Designing a Minibinder Against a GSKIP Domain-Containing Protein

The target was a GSKIP domain-containing protein from Apocrita.

Target sequence: MYGNRERILDAEQWKVEAQAIIDDVKSHVHDIAISEKLQSTNSSIYLNLTTLEHLRLTIQISADGFRIIGNQHDTVTDANVAETFETPYSLLDFISPQYRQSFSSALTAKLNKLEQKQ

Starting binder sequence: MLFSYRIYRRMSPKKKKEFYKYLFSALERNGIKLNDEKRKKYRRLLEELIEEERERERERERER

The two are predicted to dock like this:
């Protein structure tokens, strides 16, 4: 059962997946949103990311993972050279030092809160 | 938010181990020194966090 569902996404389901990712990381970036100019397909969706360093990038999400596909918003460059990340968290960790710090602070604060509830 | 349970649950056992290593590294970057006792404590807390995210994802699925 586990492996049978890995390629049953369509354009609408990619939007749901993308929005969940946006919700996860939006407080750790300057801005992130689904690209309105680069249309989602049954195989991929595009996000426009602005990091806390004000770096603007286009991110492609697909079954292969997360790729920095453009050096600006709404931009696709040569995909053959783009590195693929397994999670959005590792992508942001790689490109954004302020994301690393923001995530680490938020994680520590959340775990402290969980500890106090015990 | 910190991470999506949907992404976590699709990880292989090996990738879940790597994700835990990433989370421990994030704690160390924020100044936590991890001896054996603290590793056990934070491992427990991380398991609680993941379960909390699992519950949030189940709520979202019911609301669709």
């Amino acid at each position: 059962m586990y492996g049978n569902r890995e390629r049953i996404l369509d354009a609408e389901q990619w939007k749901v997946e993308a929005q969940a990712i946006i919700d996860d990381v939006k407080s750790h970036v300057h801005d992130i949103a689904i690209s309105e100019k680069l249309q989602s397909t049954n195989s991929s969706i595009y996000l426009n990311l602005t990091t806390l360093e004000h770096l603007r990038l286009t991110i492609q999400i697909s079954a292969d993972g997360f790729r920095i596909i453009g050096n600006q918003h709404d931009t696709v460059t040569d995909a053959n050279v783009a590195e693929t990340f397994e999670t959005p968290y590792s992508l942001l960790d790689f490109i954004s030092p302020q994301y690393r710090q923001s995530f680490s602070s938020a994680l520590t604060a959340k775990l402290n809160k969980l500890e106090q509830k015990q | 938010m910190l991470f999506s349970y949907r992404i976590y649950r699709r990880m292989s056992p090996k990738k879940k181990k790597e994700f835990y290593k990433y989370l421990f590294s994030a704690l160390e970057r924020n100044g936590i020194k991890l001896n054996d006792e603290k590793r056990k404590k934070y491992r427990r807390l991380l398991e609680e966090l993941i379960e909390e995210e699992r519950e949030r994802e189940r709520e979202r699925e019911r609301e669709r």

All structures and outcomes described here were computed, and none was measured in an experiment.

The first candidate modified the binder through N30Q, and its predicted affinity held steady. In the binder's second helix, N30 had formed hydrogen bonds with target Q101, S105 and T108 and touched S104. The longer glutamine merely rested against S104 and S105, which suggests that those bonds contributed little net strength. The starting design remained the incumbent, the best design so far.

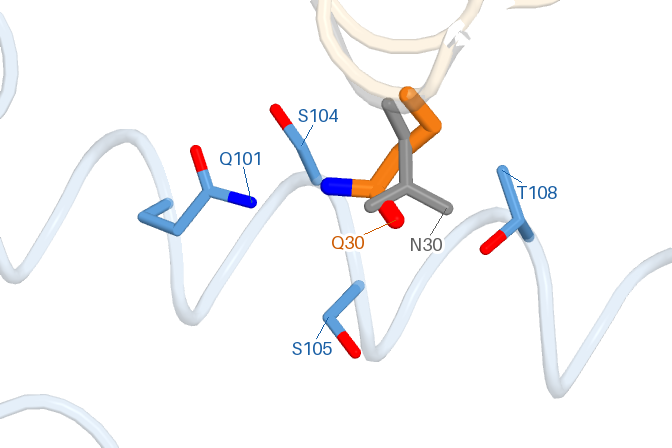
N30Q near target Q101, S104, S105 and T108, with the old side chain in gray, the new one in orange and target residues in blue. Dashes in these pictures mark polar contacts in a single prediction; the text follows the consensus of the predictions, so the two can differ.

With E18R, also in the second helix, the modelled interaction was undisturbed. The glutamate had no consistent target contact. Arginine formed a salt bridge with target E86, but binder K15 lost its own bridge to that residue. One ion pair had apparently been exchanged for another, and the replacement was not kept.

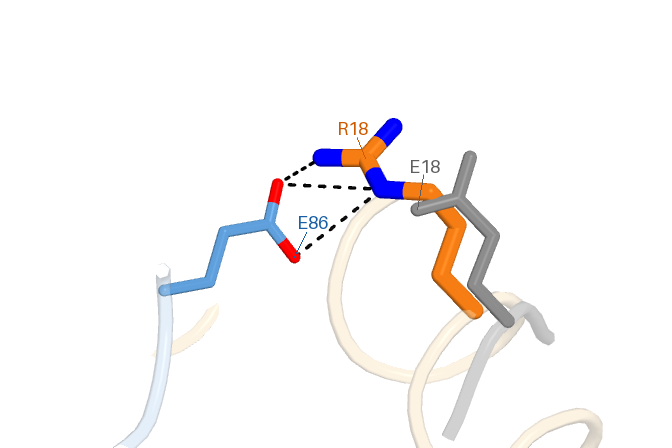
E18R and target E86.

The next candidate carried R64Q, and its predicted affinity matched the incumbent's. This last residue of the binder had only grazed target V16, and glutamine made no lasting contact. The tail position seemed to matter little, and the incumbent stayed.

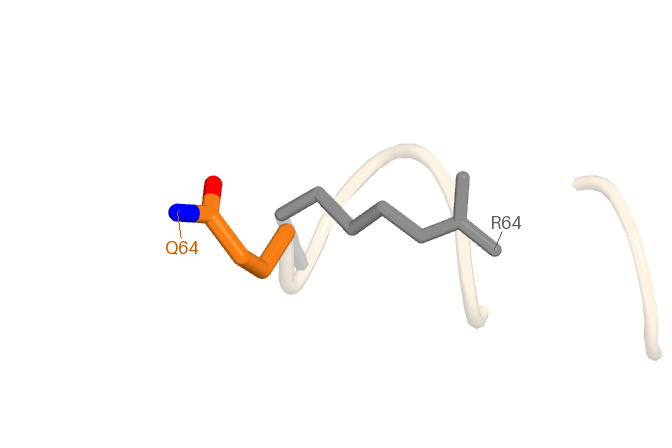
R64Q, with the old binder laid onto the new pose and no target residue near enough to be drawn.

What F3L and L45K together did to predicted binding was reduce it sharply. Leucine at position 3, in the binder's opening loop, still met target Y89. In the third helix, L45 had lain against target L111, L114 and E115, whereas lysine offered only a salt bridge to E115. An exposed ion pair may be poor compensation for lost hydrophobic packing, although the two replacements could not be judged separately. Both were discarded.

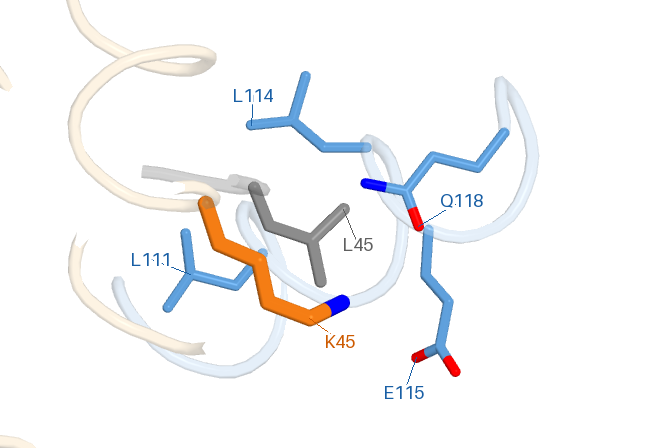
L45K near target L111, L114, E115 and Q118.

For L27F, the computed result was a large setback. From the second helix, L27 had fitted against target L107, T108 and L111. Phenylalanine retained the leucines but not T108, and binder Y42 lost touch with L111. New contacts from binder F19 and Y22 to target Y89 did not rescue the candidate. The rigid ring probably suited this space less well than leucine, which was retained.

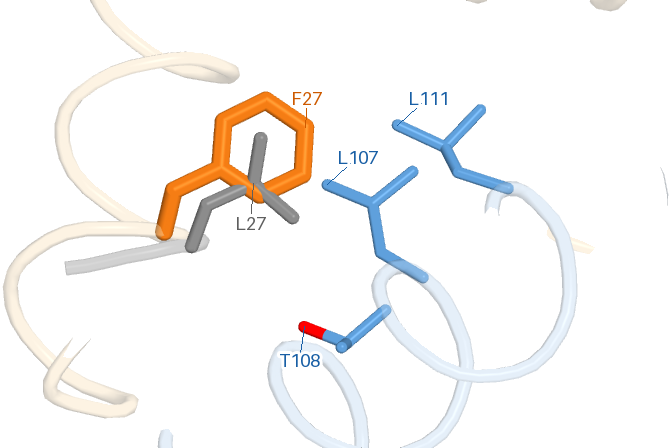
L27F near target L107, T108 and L111.

The binder was next modified through L46Q and L49V, and its predicted affinity fell steeply. Both leucines of the third helix had touched target L111, with L49 also reaching K110 and L114. The candidate could not be placed reliably on the target, so its contacts were unknown. Making one side chain polar and shortening the other plausibly weakened the hydrophobic face of the helix, and the pair was dropped.

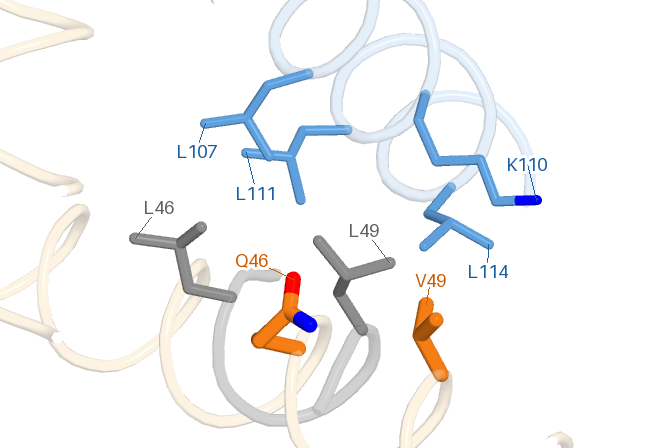
L49V and L46Q near target L107, K110, L111 and L114.

With K15L, the modelled interaction was reinforced. In the second helix, K15 had leaned against target E86 and formed a salt bridge with it. Leucine gave up the bridge but touched both E86 and T87. Even beside an acidic residue, a nonpolar side chain can cover surface without the cost of stripping water from its own charge, which may explain the gain. This candidate became the incumbent.

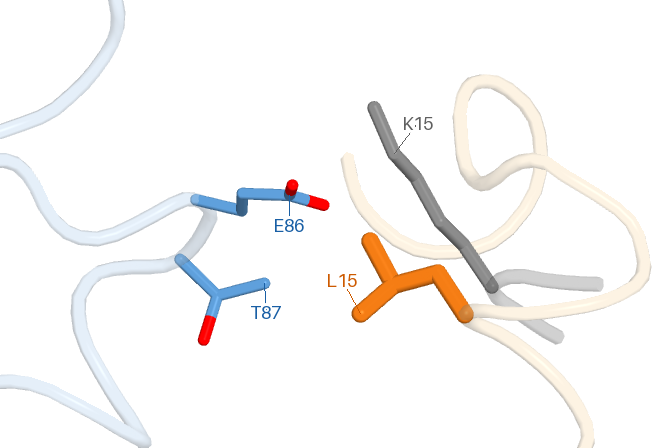
K15L beside target E86 and T87.

The following candidate added Y22F and E48M, and predicted affinity increased relative to the incumbent. In the second helix, phenylalanine kept the tyrosine's contacts with target D93 and F103 and also met Y89. In the third, methionine traded the glutamate's hydrogen bond to target Q118 for packing against L114 and Q118. Each replacement removed a polar group beside hydrophobic target residues, but their shares of the gain were unresolved. Both were carried forward.

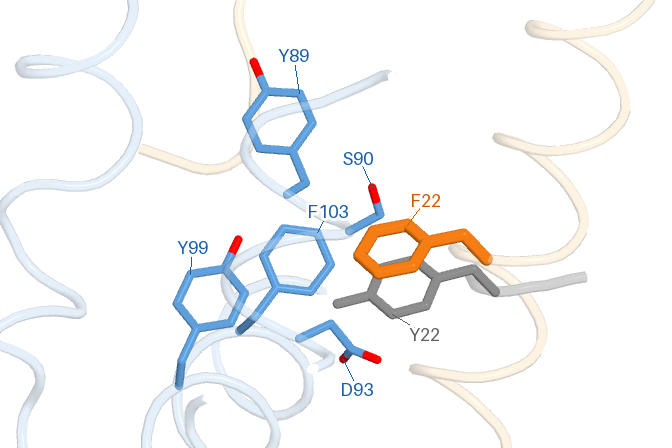
Y22F among target Y89, S90, D93, Y99 and F103.

The effect of L2Y and R6E on predicted binding was to reduce it. Binder L2 had nestled among target F103, A106, L107 and K110, and the larger tyrosine lost F103. In the first helix, glutamate could not maintain the salt bridge that R6 had made with target E17. The side chain of binder S4 also lost its hydrogen bond to target D24. Either replacement could have been responsible, and neither was kept.

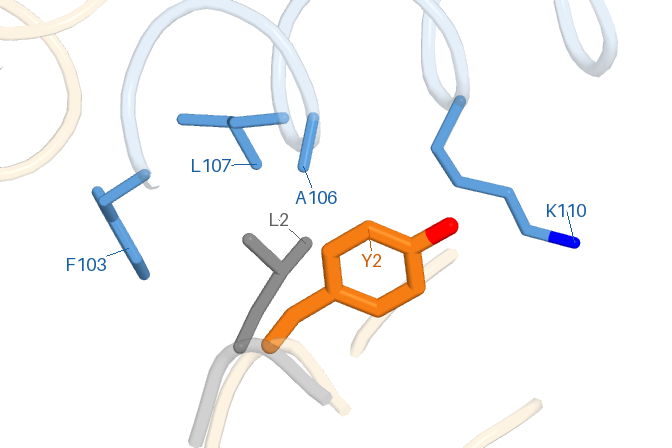
L2Y near target F103, A106, L107 and K110.

For M1S with L27A, the computed result was a setback. Binder M1 had rested on target D24 and bonded through its backbone to H28, but serine only brushed them. Alanine at position 27 scarcely reached target L107 and no longer met L111, which binder L49 also lost. A gap in the hydrophobic packing was a likely cause, though this pair alone could not establish that. The incumbent stood.

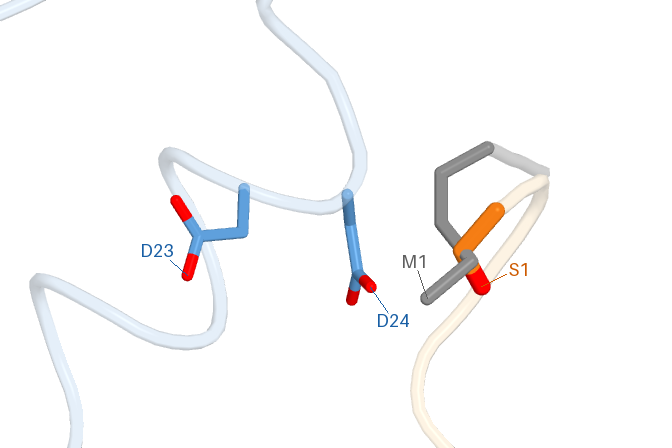
M1S near target D23 and D24.

When the binder was modified through L27Q and Y42D, its predicted affinity dropped greatly. Glutamine still reached target L107 and L111, but set a polar amide against them. Aspartate in the third helix lost the contact that Y42 had made with L111. Together they presumably made the covering of these leucines too polar and incomplete, and the candidate was set aside.

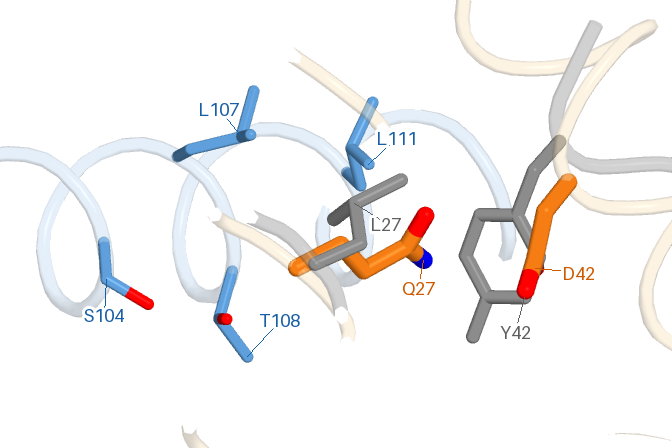
L27Q and Y42D near target S104, L107, T108 and L111.

With L15R and L45Q, the modelled interaction was severely undermined. Arginine restored a salt bridge to target E86 and added a hydrogen bond to the backbone of target D64. Glutamine, however, hardly engaged target L111, L114 and E115, where L45 had sat, and the bridge from binder R6 to target E17 disappeared. The new polar bonds apparently did not make up for losing both leucines, which stayed in the incumbent.

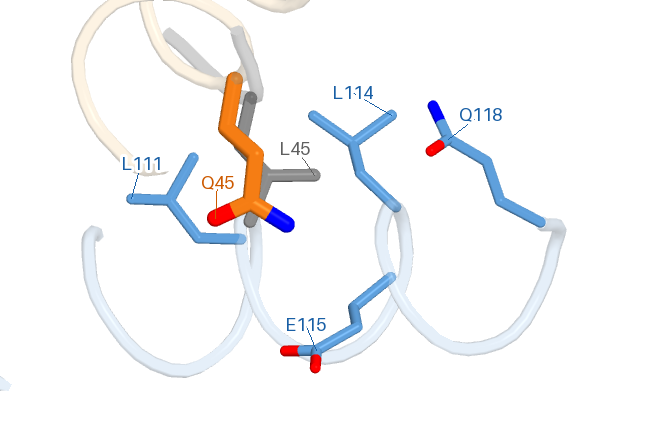
L45Q near target L111, L114, E115 and Q118.

Another candidate carried L2S and L45M, and predicted affinity decreased markedly relative to the incumbent. Serine formed a hydrogen bond with target H28 but abandoned the site lined by F103, A106, L107 and K110, while binder M1 lost its hold on D24 and H28. Methionine at position 45 kept target L111 and E115 but missed L114. Packing had thinned in two places, so the loss could not be assigned to either, and both replacements were rejected.

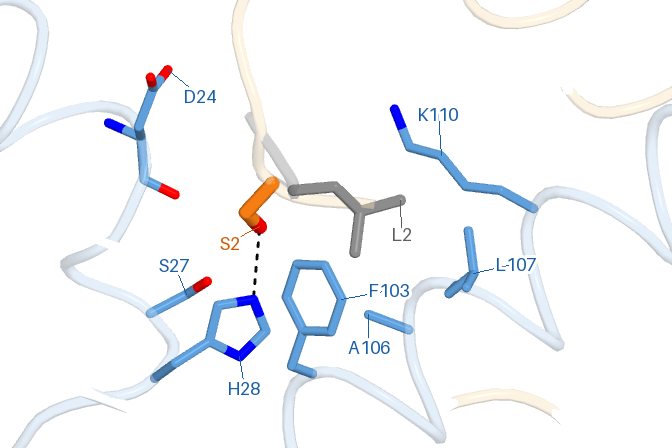
L2S with target D24, S27, H28, F103, A106, L107 and K110.

What S4K and F19S did to predicted binding was weaken it greatly. Binder S4 had hydrogen-bonded to target D24 and Y89, and F19, in the second helix, had lain against Y89. No dependable bound arrangement emerged for the candidate. Crowding the loop with lysine or depriving Y89 of an aromatic partner might each have contributed. The incumbent was unchanged.

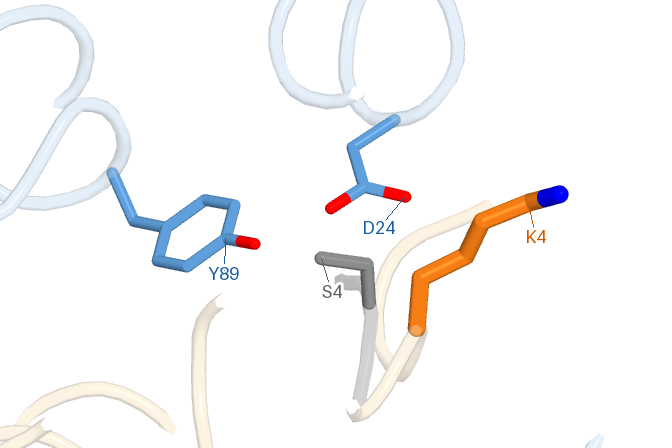
S4K near target D24 and Y89.

For F22L, the computed result was an improvement. Leucine preserved the contacts with target D93 and F103 and touched S90 in place of Y89. Elsewhere, binder M11 met target Y89, binder I7 met target Y2, and binder R10 made a backbone hydrogen bond to target N4. The smaller side chain may have let the first helix and the loop after it settle closer to the target. This candidate became the incumbent.

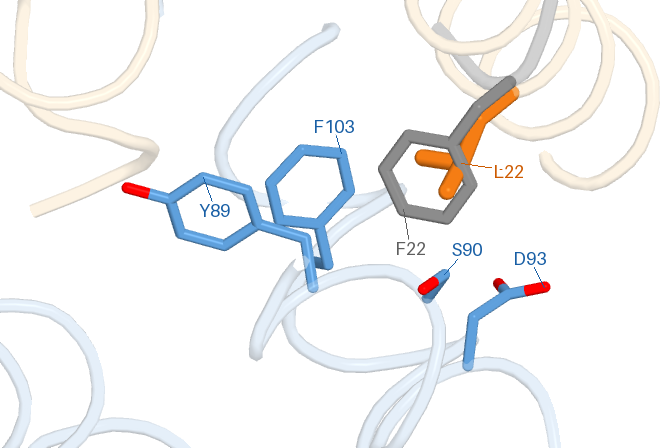
F22L among target Y89, S90, D93 and F103.

The binder was then modified through F19W, and its predicted affinity fell. Tryptophan met target Y89 as phenylalanine had, but binder M11 lost that contact, and the hydrogen bonds from binder S4 to target D24 and from binder R10 to target N4 disappeared. The larger ring probably displaced its neighbors, so F19 was retained.

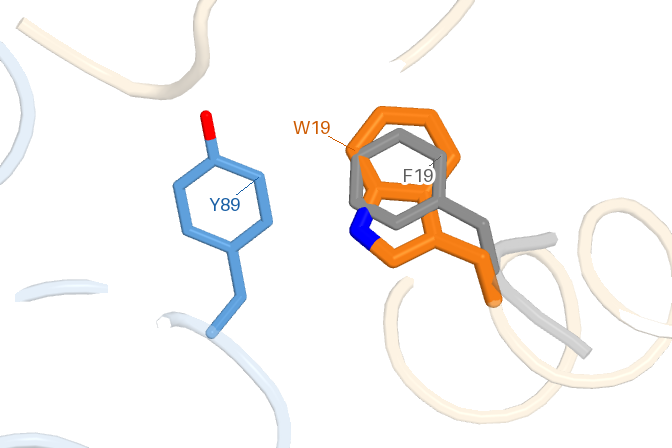
F19W beside target Y89.

With N30Q, now made on the current incumbent, the modelled interaction was again undisturbed. Glutamine exchanged the asparagine's hydrogen bond to target T108 for contact with S105 and remained against S104. Binder R29 lost a bond to the backbone of target R100. This polar patch seemed to accept either amide, and N30 stayed.

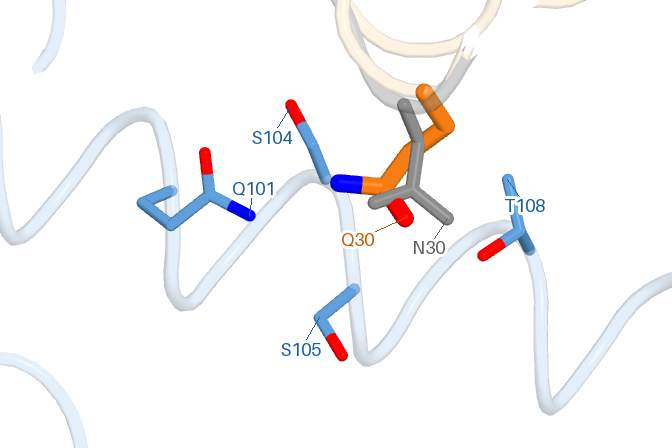
N30Q near target Q101, S104, S105 and T108.

A candidate bearing M1S alone matched the incumbent in predicted affinity and was not adopted. Serine lost the methionine's contact with target D24 but preserved the backbone hydrogen bond to H28, which needs no particular side chain. This tolerance suggested that L27A had caused most of the loss in the earlier pairing, although the incumbent had changed in between.

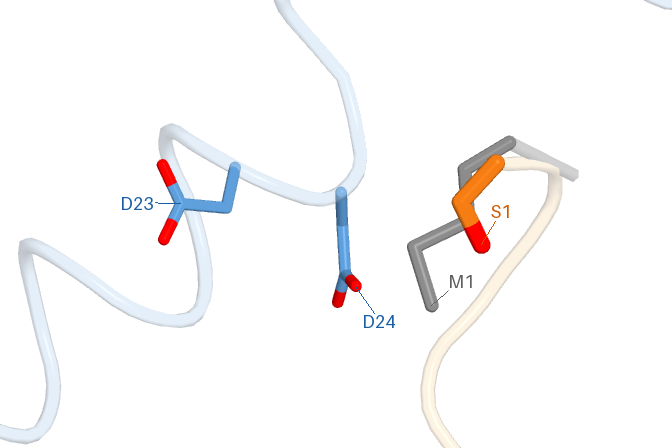
M1S near target D23 and D24.

The effect of F3I on predicted binding was to reduce it. The ring of binder F3 had lain against target Y89, which isoleucine only skimmed. Binder I7, R10 and S12 also lost contacts with Y2 and N4 at the start of the target chain. The aromatic side chain probably helped position this end of the binder, and it was kept.

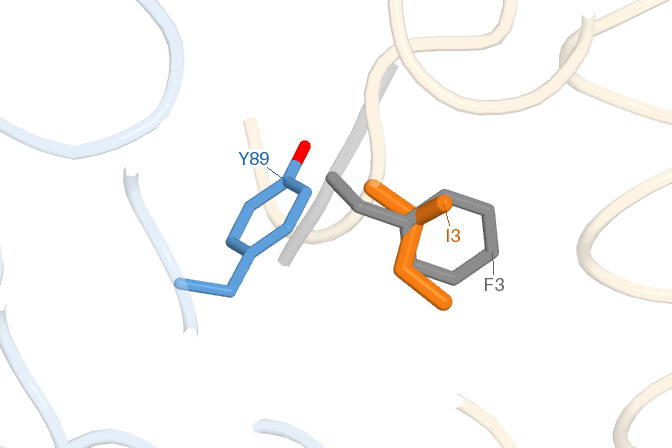
F3I beside target Y89.

The best design overall was therefore the one obtained with F22L. It differed from the start by K15L, Y22L (by way of phenylalanine) and E48M, and it was predicted to bind far better, with a confidently modelled interface.

Final binder sequence: MLFSYRIYRRMSPKLKKEFYKLLFSALERNGIKLNDEKRKKYRRLLEMLIEEERERERERERER

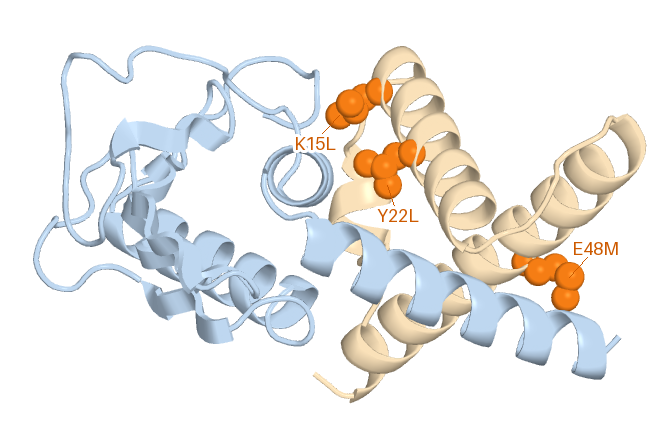
The whole final complex, with the target in pale blue, the binder in pale orange and the side chains that differ from the start as orange spheres.

The predictions favored, above all, well-fitted hydrophobic side chains along the target helix bearing F103, L107, L111 and L114. Binder L2, L22, L23, L27, Y42, L45, L46, M48 and L49 covered this surface. Leucine was preferred to phenylalanine at both 22 and 27. Every candidate that replaced L2, Y42, L45, L46 or L49 was predicted to bind less well, although each carried two replacements, and L23 was never varied.

Around target Y89, the predictions favored phenylalanine over isoleucine at binder position 3 and over tryptophan at 19. Beside target E86 and T87, they favored leucine over lysine at 15. The final model also retained polar links from binder S4 to target D24, R6 to E17, R29 to D93, K41 to E115 and E52 to K110, none of them tested by a single replacement. Binder positions 1, 18, 30 and 64 tolerated the replacements tried. The changes to avoid, on these predictions, were trading hydrophobic packing for salt bridges or hydrogen bonds, setting polar groups against the target's leucines, and forcing larger rings into positions 19 and 27.